# Minibinder variants against class I fumarate hydratase

The target is bacterial anaerobic class I fumarate hydratase.

Target sequence: MAEPIRIHTPFTEEDSHKLKIGDSVLITGEIYAARDAAHKKMCEALAKGEKLPIDWHNKMVYYLGPTPAKPGDPIGSCGPTTSGRMDAYTPTMLEQGIKGMIGKGSRSKEVVDSMKKNGVTYFAAVGGAAALIAKSVKKYEVLAYPELGPEALARLTVEDFPAIVVIDCEGNNLYDVNQEKYRTLKGY

Starting binder: GDDPYAYYTPERAEVAKRRNRAFAAFQREVARNGYPHGSMPFLLALSKYLKKEEKLQIRFDALFDQ

Predicted starting complex, target first:
Amino acid sequence: MAEPIRIHTPFTEEDSHKLKIGDSVLITGEIYAARDAAHKKMCEALAKGEKLPIDWHNKMVYYLGPTPAKPGDPIGSCGPTTSGRMDAYTPTMLEQGIKGMIGKGSRSKEVVDSMKKNGVTYFAAVGGAAALIAKSVKKYEVLAYPELGPEALARLTVEDFPAIVVIDCEGNNLYDVNQEKYRTLKGY
Amino acid sequence: GDDPYAYYTPERAEVAKRRNRAFAAFQREVARNGYPHGSMPFLLALSKYLKKEEKLQIRFDALFDQ
Repeated sequence: MAEPIRIHTPFTEEDSHKLKIGDSVLITGEIYAARDAAHKKMCEALAKGEKLPIDWHNKMVYYLGPTPAKPGDPIGSCGPTTSGRMDAYTPTMLEQGIKGMIGKGSRSKEVVDSMKKNGVTYFAAVGGAAALIAKSVKKYEVLAYPELGPEALARLTVEDFPAIVVIDCEGNNLYDVNQEKYRTLKGY
Repeated sequence: GDDPYAYYTPERAEVAKRRNRAFAAFQREVARNGYPHGSMPFLLALSKYLKKEEKLQIRFDALFDQ
């Protein structure tokens, strides 16, 4: 495998435009865990004209999935959930300045269109990397919605968090290709 | 770092092992064929892995709901 690209947070639109599908990355800095319940609360707050708990500009959201923990352990695996669960909220949230999303699974056309408009990159956390992902997480802080328990909005401080670019900000989408369709991708 | 599946029920551990094997098969295909990084064959191999991994992730998530 080629050497991974090291990226640091904050993650800007300029940073996003430098990445292309297939790039392996190591993320260092702060990423923000939020799932469907936290996304719903934030979209409800926006609909009421309320401030969000954090400023999302140039931040990365991580769709931290359900984590089976051993008895006595406060957290288990740090792998993501299926990202499509967030699709209904994602265009609204990307308008808030998010430049990176980390998850697993395909995204709707509406989400990809919003990514192109807003200059956003979507990363997959690869299967089998749960232990490496857990090792990369150096700090975990609940920031908002503590009533959601493990689905609370949280900040993760990470070092060399491994991920792969699977949808880039030009809309090239590895979940939506085959050999025939691939011949029509721009720039490949 | 003992058993990498220690956090899982046996059913989830089996699905997680299949996800790991799918990634390893992708890596082996790339290495065996010498696909240059970012090349069309590399991206097609990665796409095949991602689609398989998505199906396995859906099964993994469904096991929480039982």

All structures and binding outcomes here are computational predictions, presumably reasonable guesses but not measured results.

## The binder's loops and the polar end of helix 2

The first variant combines Y7I and E54L. Binder Y7 rests against target P68 and K70, while binder E54 contacts target G105 and Y175 and hydrogen-bonds to S106. The pair is a probable impairment, and a large one. I7 keeps only K70, and L54 touches target K104 and G105 but cannot hydrogen-bond through its side chain. Either loss could matter.

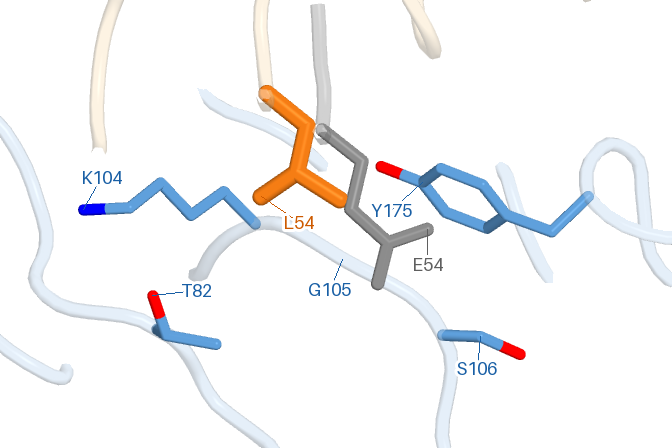
E54L near target K104, G105, S106 and Y175, with the old side chain gray, the new one orange and target residues blue. Dashes in these pictures mark polar contacts in a single prediction; a bond that most other predictions lack is treated as absent in the text.

Next come H37P and M40P. Binder H37 touches target A2 and hydrogen-bonds to the G22 backbone, and binder M40 lies against target Y182. Predicted affinity is roughly maintained, and the starting design remains the parent. The prolines still reach A2 and Y182, and P37 adds target M1, so the lost hydrogen bond looks dispensable.

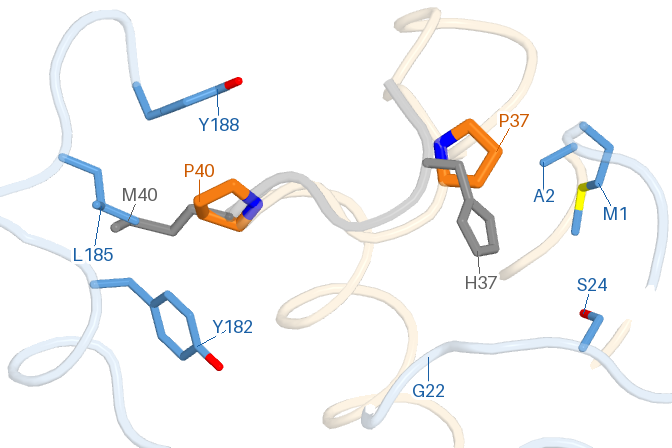
H37P and M40P with target M1, A2, G22 and Y182.

E53D and D61T alter two binder acids: E53 forms a salt bridge with target K104, and D61 hydrogen-bonds to target T81 and T82. For binding, the pair is predicted to be beneficial, and it becomes the parent. Oddly, D53 only grazes K104 and T61 has no stable contact. Gains elsewhere may compensate, as binder P4 meets target A131 and binder R19 reaches target G127 and the A125 backbone.

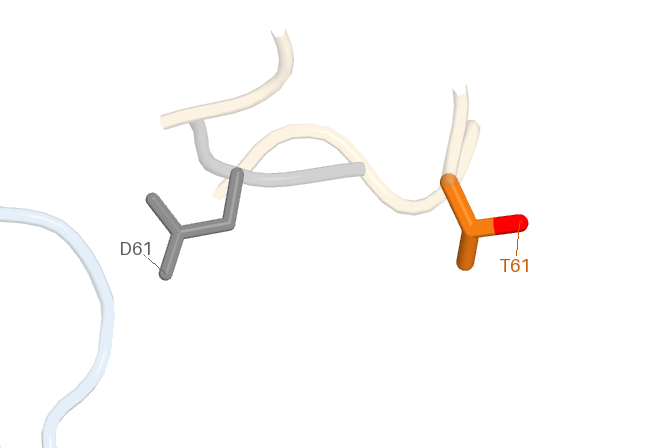
D61T, with the old binder superimposed on the new pose and no target residue close enough to draw.

R12N comes with E54A. Binder R12 only brushes target G65 and T67, whereas E54 hydrogen-bonds to both the side chain and backbone of target S106. Computed affinity: much worse. The model cannot place this binder reliably. Both substitutions at 54 remove the carboxylate and fare badly, which suggests the S106 bonds matter, though neither is tested alone.

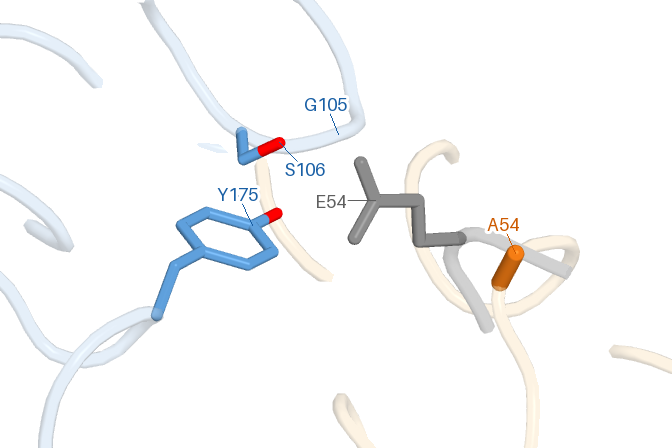
E54A overlaid on the parent's pose, beside target G105, S106 and Y175.

## Around target I21, L174 and Y175

R12Q and L43V change that same lightly engaged arginine and binder L43, which nestles against target I21, L174 and Y188. Judged against the parent, the modelled hold is far looser. No dependable pose emerges. Valine is shorter and less comfortable in a helix than leucine, so it may underfill this hydrophobic patch.

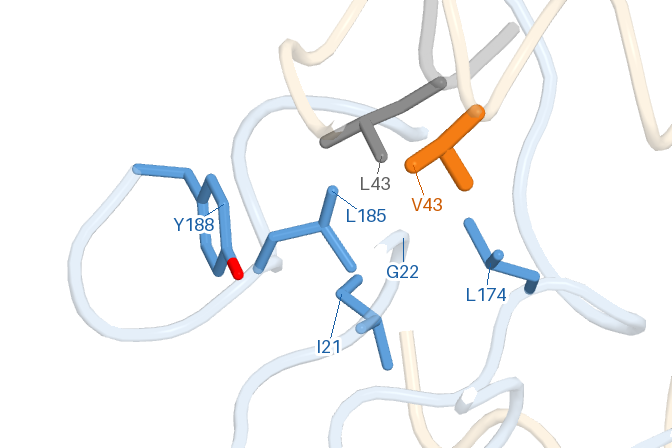
L43V overlaid on the parent's pose, near target I21, L174 and Y188.

K51F is paired with F64V. Binder K51 lies along target Y175 and hydrogen-bonds to the V177 backbone, while F64 has no lasting contact in this parent. The variant is predicted to be a much weaker binder. Its placement is uncertain, but a phenyl ring cannot replace lysine as a hydrogen-bond donor, which may contribute.

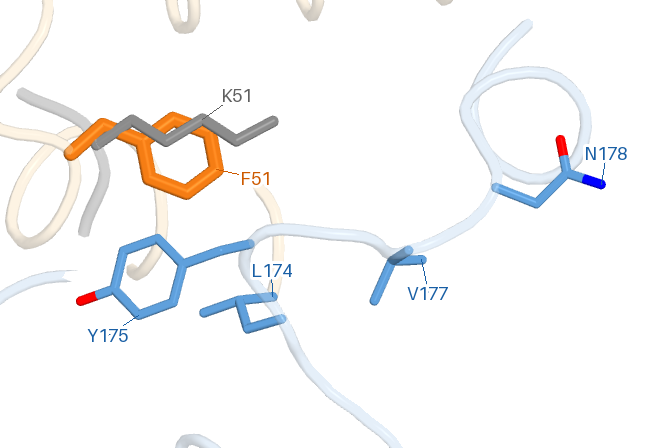
K51F with target L174, Y175, V177 and N178.

R12M with L43V again replaces the arginine near target G65 and T67 and the leucine against target I21, L174 and Y188. The result is a probable severe impairment. This time there is a pose to inspect: M12 makes no stable contact, and V43 trades all of leucine's partners for target Y182. That points toward lost hydrophobic packing, although R12 changes in both L43V variants and cannot be cleared.

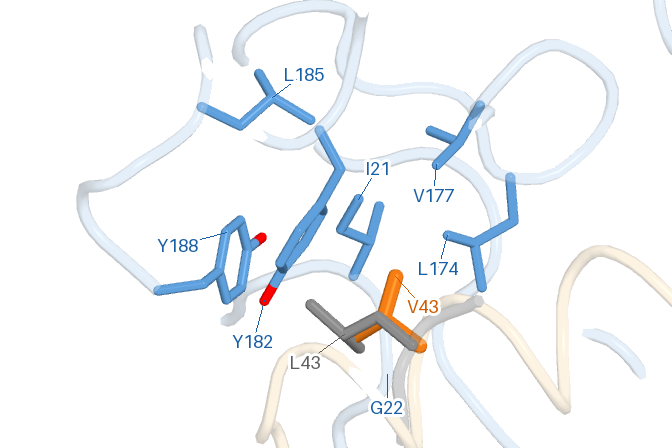
L43V among target I21, L174, Y182 and Y188.

H37Y and Y49R affect binder H37, which touches target A2, and binder Y49, which contacts target V126 and hydrogen-bonds to the G127 backbone. Expected affinity decreases sharply. With no trustworthy pose, the cause is open. Arginine may suit the nonpolar V126 poorly, or tyrosine may be too bulky at 37.

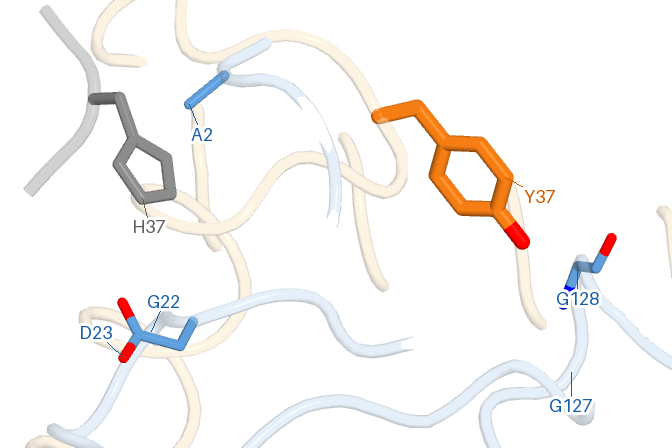
H37Y overlaid on the parent's pose, with target A2, G22, D23, G127 and G128.

K51M and D65Q replace the binder lysine beside target Y175 and V177 and an aspartate with no regular partner. The model rates the pair strongly detrimental and leaves the binding mode unresolved. Methionine keeps a long, flexible chain but, like phenylalanine, lacks the amine. Packing alone may therefore be insufficient at 51, though both tests include another mutation.

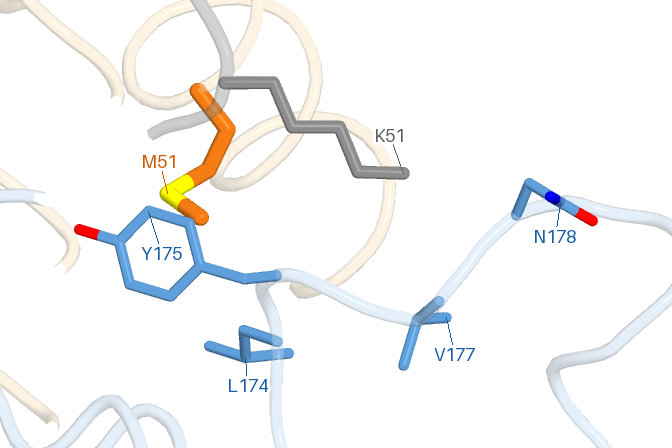
K51M overlaid on the parent's pose, near target Y175 and V177.

In L50D with L63Q, the two binder leucines have different roles: L50 sits against target V166, L174 and Y175, while L63 makes no consistent contact. Predicted affinity: greatly worsened. No convincing complex forms in the model. L50D is the likelier cause, since burying a carboxylate on a hydrophobic surface strips away its water without supplying a countercharge.

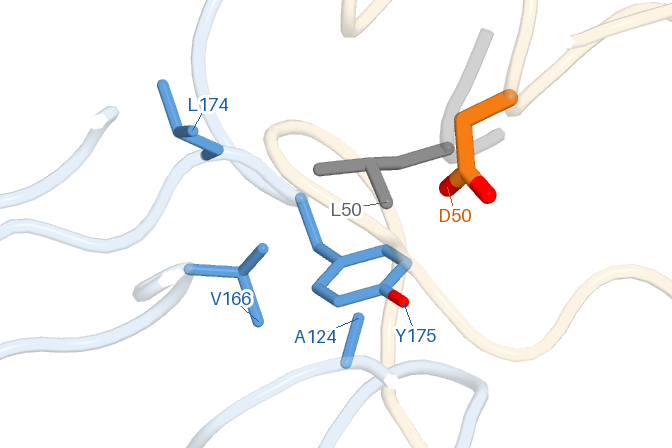
L50D overlaid on the parent's pose, facing target V166, L174 and Y175.

## The target loops around S77 and A2

Y8S is combined with L63Y. Binder Y8 leans on target T67 and S77 and hydrogen-bonds to the latter, and L63 has no steady partner. Relative to the parent, the computed grip is much looser. The pose is unreliable, but serine's hydroxyl probably cannot reach as far as tyrosine's, and the ring's packing surface is gone.

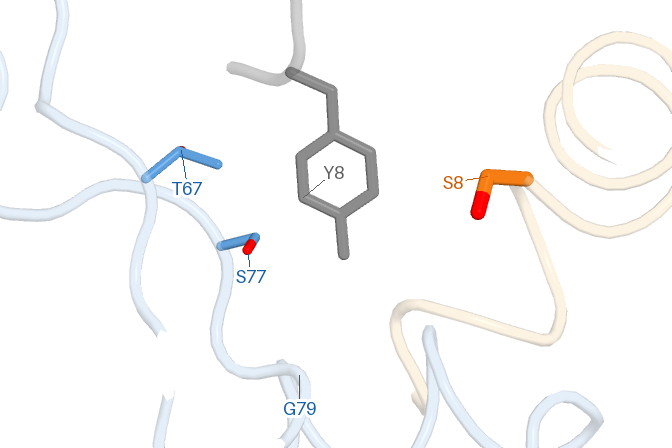
Y8S overlaid on the parent's pose, with target T67, S77 and G79.

H37Y returns alongside F64K, changing the histidine against target A2 and a phenylalanine without a stable contact. Set against the parent, this variant is expected to bind far more weakly. It has no well-defined pose. Both H37Y variants fare poorly, consistent with a large ring crowding this loop, although neither isolates it.

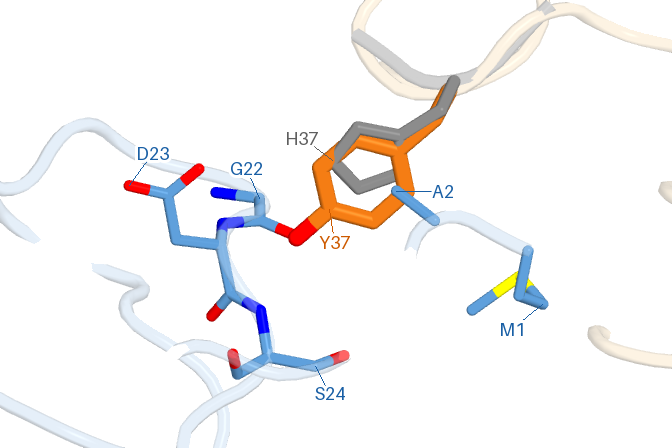
H37Y overlaid on the parent's pose, near target M1, A2, G22 and D23.

H37N and F42Q change binder residues that touch target A2 and G22, respectively. Modelled affinity falls steeply, and the binder finds no clear seat. Since proline is tolerated at 37, histidine itself seems inessential. Losing the nonpolar ring at 42 is a plausible cause, but asparagine could also suit the loop poorly.

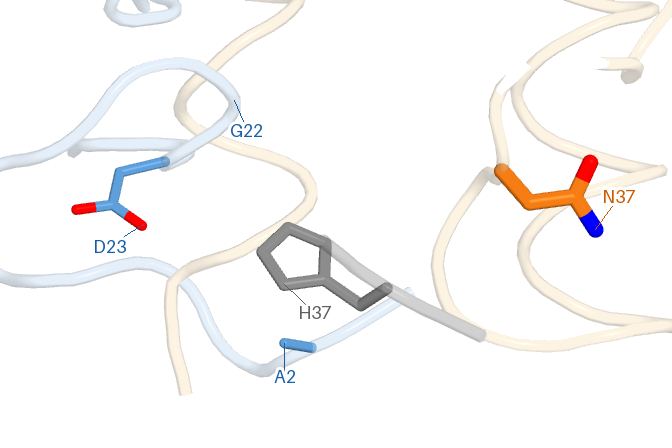
H37N overlaid on the parent's pose, with target A2, G22 and D23.

## The target loop from V126 to A129

F23L is made together with Q57M. Binder F23 covers target V126, G128 and I164, and binder Q57 hydrogen-bonds to target T82. The combination is predicted to be highly detrimental. There is no reliable structure to read, but leucine offers less surface than phenylalanine, and methionine lacks glutamine's amide. Either could explain the drop.

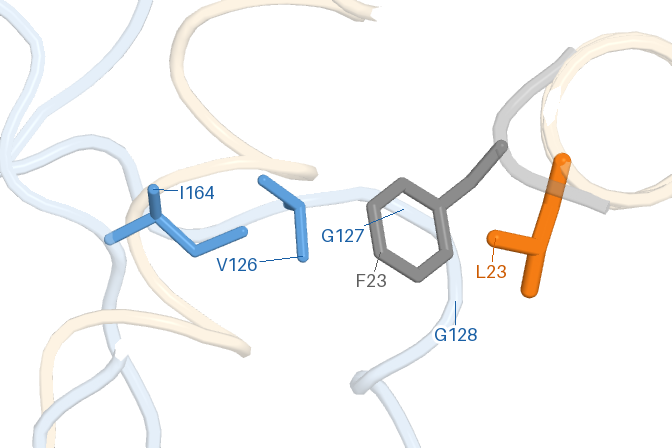
F23L overlaid on the parent's pose, beside target V126, G128 and I164.

R19Q accompanies T61D, which restores the starting aspartate. Binder R19 touches target G127 and hydrogen-bonds to the A125 backbone, but sits near the like-charged target K104. T61 has no lasting contact. Predicted affinity: improved, making this the parent. Q19 rests on target G128, D61 regains its bonds to target T81 and T82, and binder D53 now forms a salt bridge with K104. Reduced repulsion and recovered hydrogen bonds may both help.

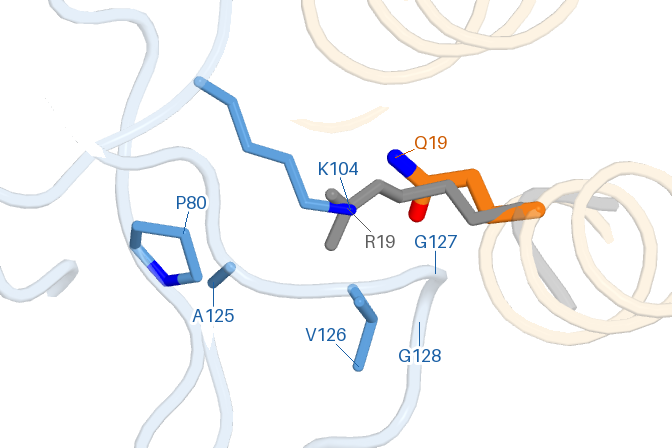
R19Q with target K104, A125, G127 and G128.

S47N and Y49A replace two binder hydroxyl groups. S47 hydrogen-bonds to the backbone of target L174, and Y49 to that of target G127. Compared with the parent, the modelled hold is far looser, with no credible pose. Backbone hydrogen bonds demand precise geometry, so asparagine may be too long at 47, while alanine cannot make the bond at 49.

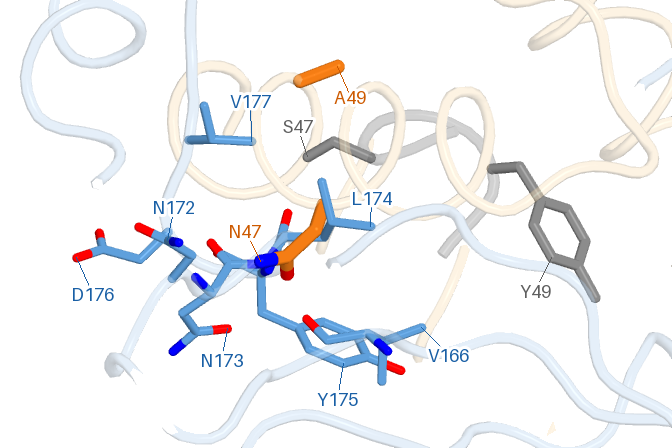
S47N and Y49A overlaid on the parent's pose, near target V166, L174 and Y175.

N20D is paired with F64K. Binder N20 contacts target G128 and hydrogen-bonds to its backbone, and in this parent F64 touches target P66. The variant is a stronger predicted binder and is carried forward. D20 lies against target G127 and G128 and bonds to the backbones of G128 and A129, while binder Y7 gains a hydrogen bond to target D73. K64 has no stable contact. A carboxylate accepting bonds from the loop's backbone amides is the likeliest explanation, though the two mutations are not separated.

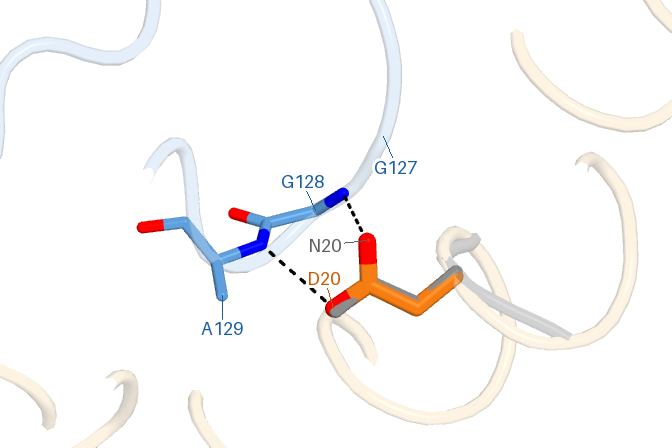
N20D against target G127, G128 and A129.

## The whole interface

The best design is this last variant, predicted to bind far better than the start. It carries R19Q, N20D, E53D and F64K, with position 61 back to aspartate.

Final binder: GDDPYAYYTPERAEVAKRQDRAFAAFQREVARNGYPHGSMPFLLALSKYLKKDEKLQIRFDALKDQ

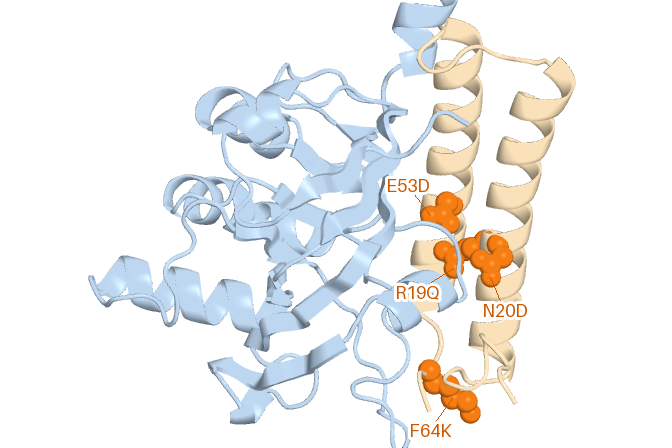
The final complex, with the target pale blue, the binder pale orange and side chains that differ from the start as orange spheres.

The predictions favor a hydrophobic center with full-sized side chains: binder L43, L46 and L50 over target I21, I164, V166, L174 and Y175, flanked by binder F23 and F42. Around it, they favor well-placed binder acids: D20 at the target G128–A129 backbone, D53 at target K104, E54 at target S106 and probably D61 at target T81 and T82, although one improved variant lacks it. Neutral glutamine appears to suit position 19. Binder Y7, Y8, S47, Y49 and Q57 supply further hydrogen bonds, and K51 lies along target Y175.

Because the mutations come in pairs, each preference is an inference. On that basis, the predictions argue against shortening L43, burying a charge at 50, removing the acid at 54 or the amine at 51, trimming the interface aromatics at 7, 8, 23, 42 and 49, putting tyrosine at 37, or placing a positive charge beside target K104.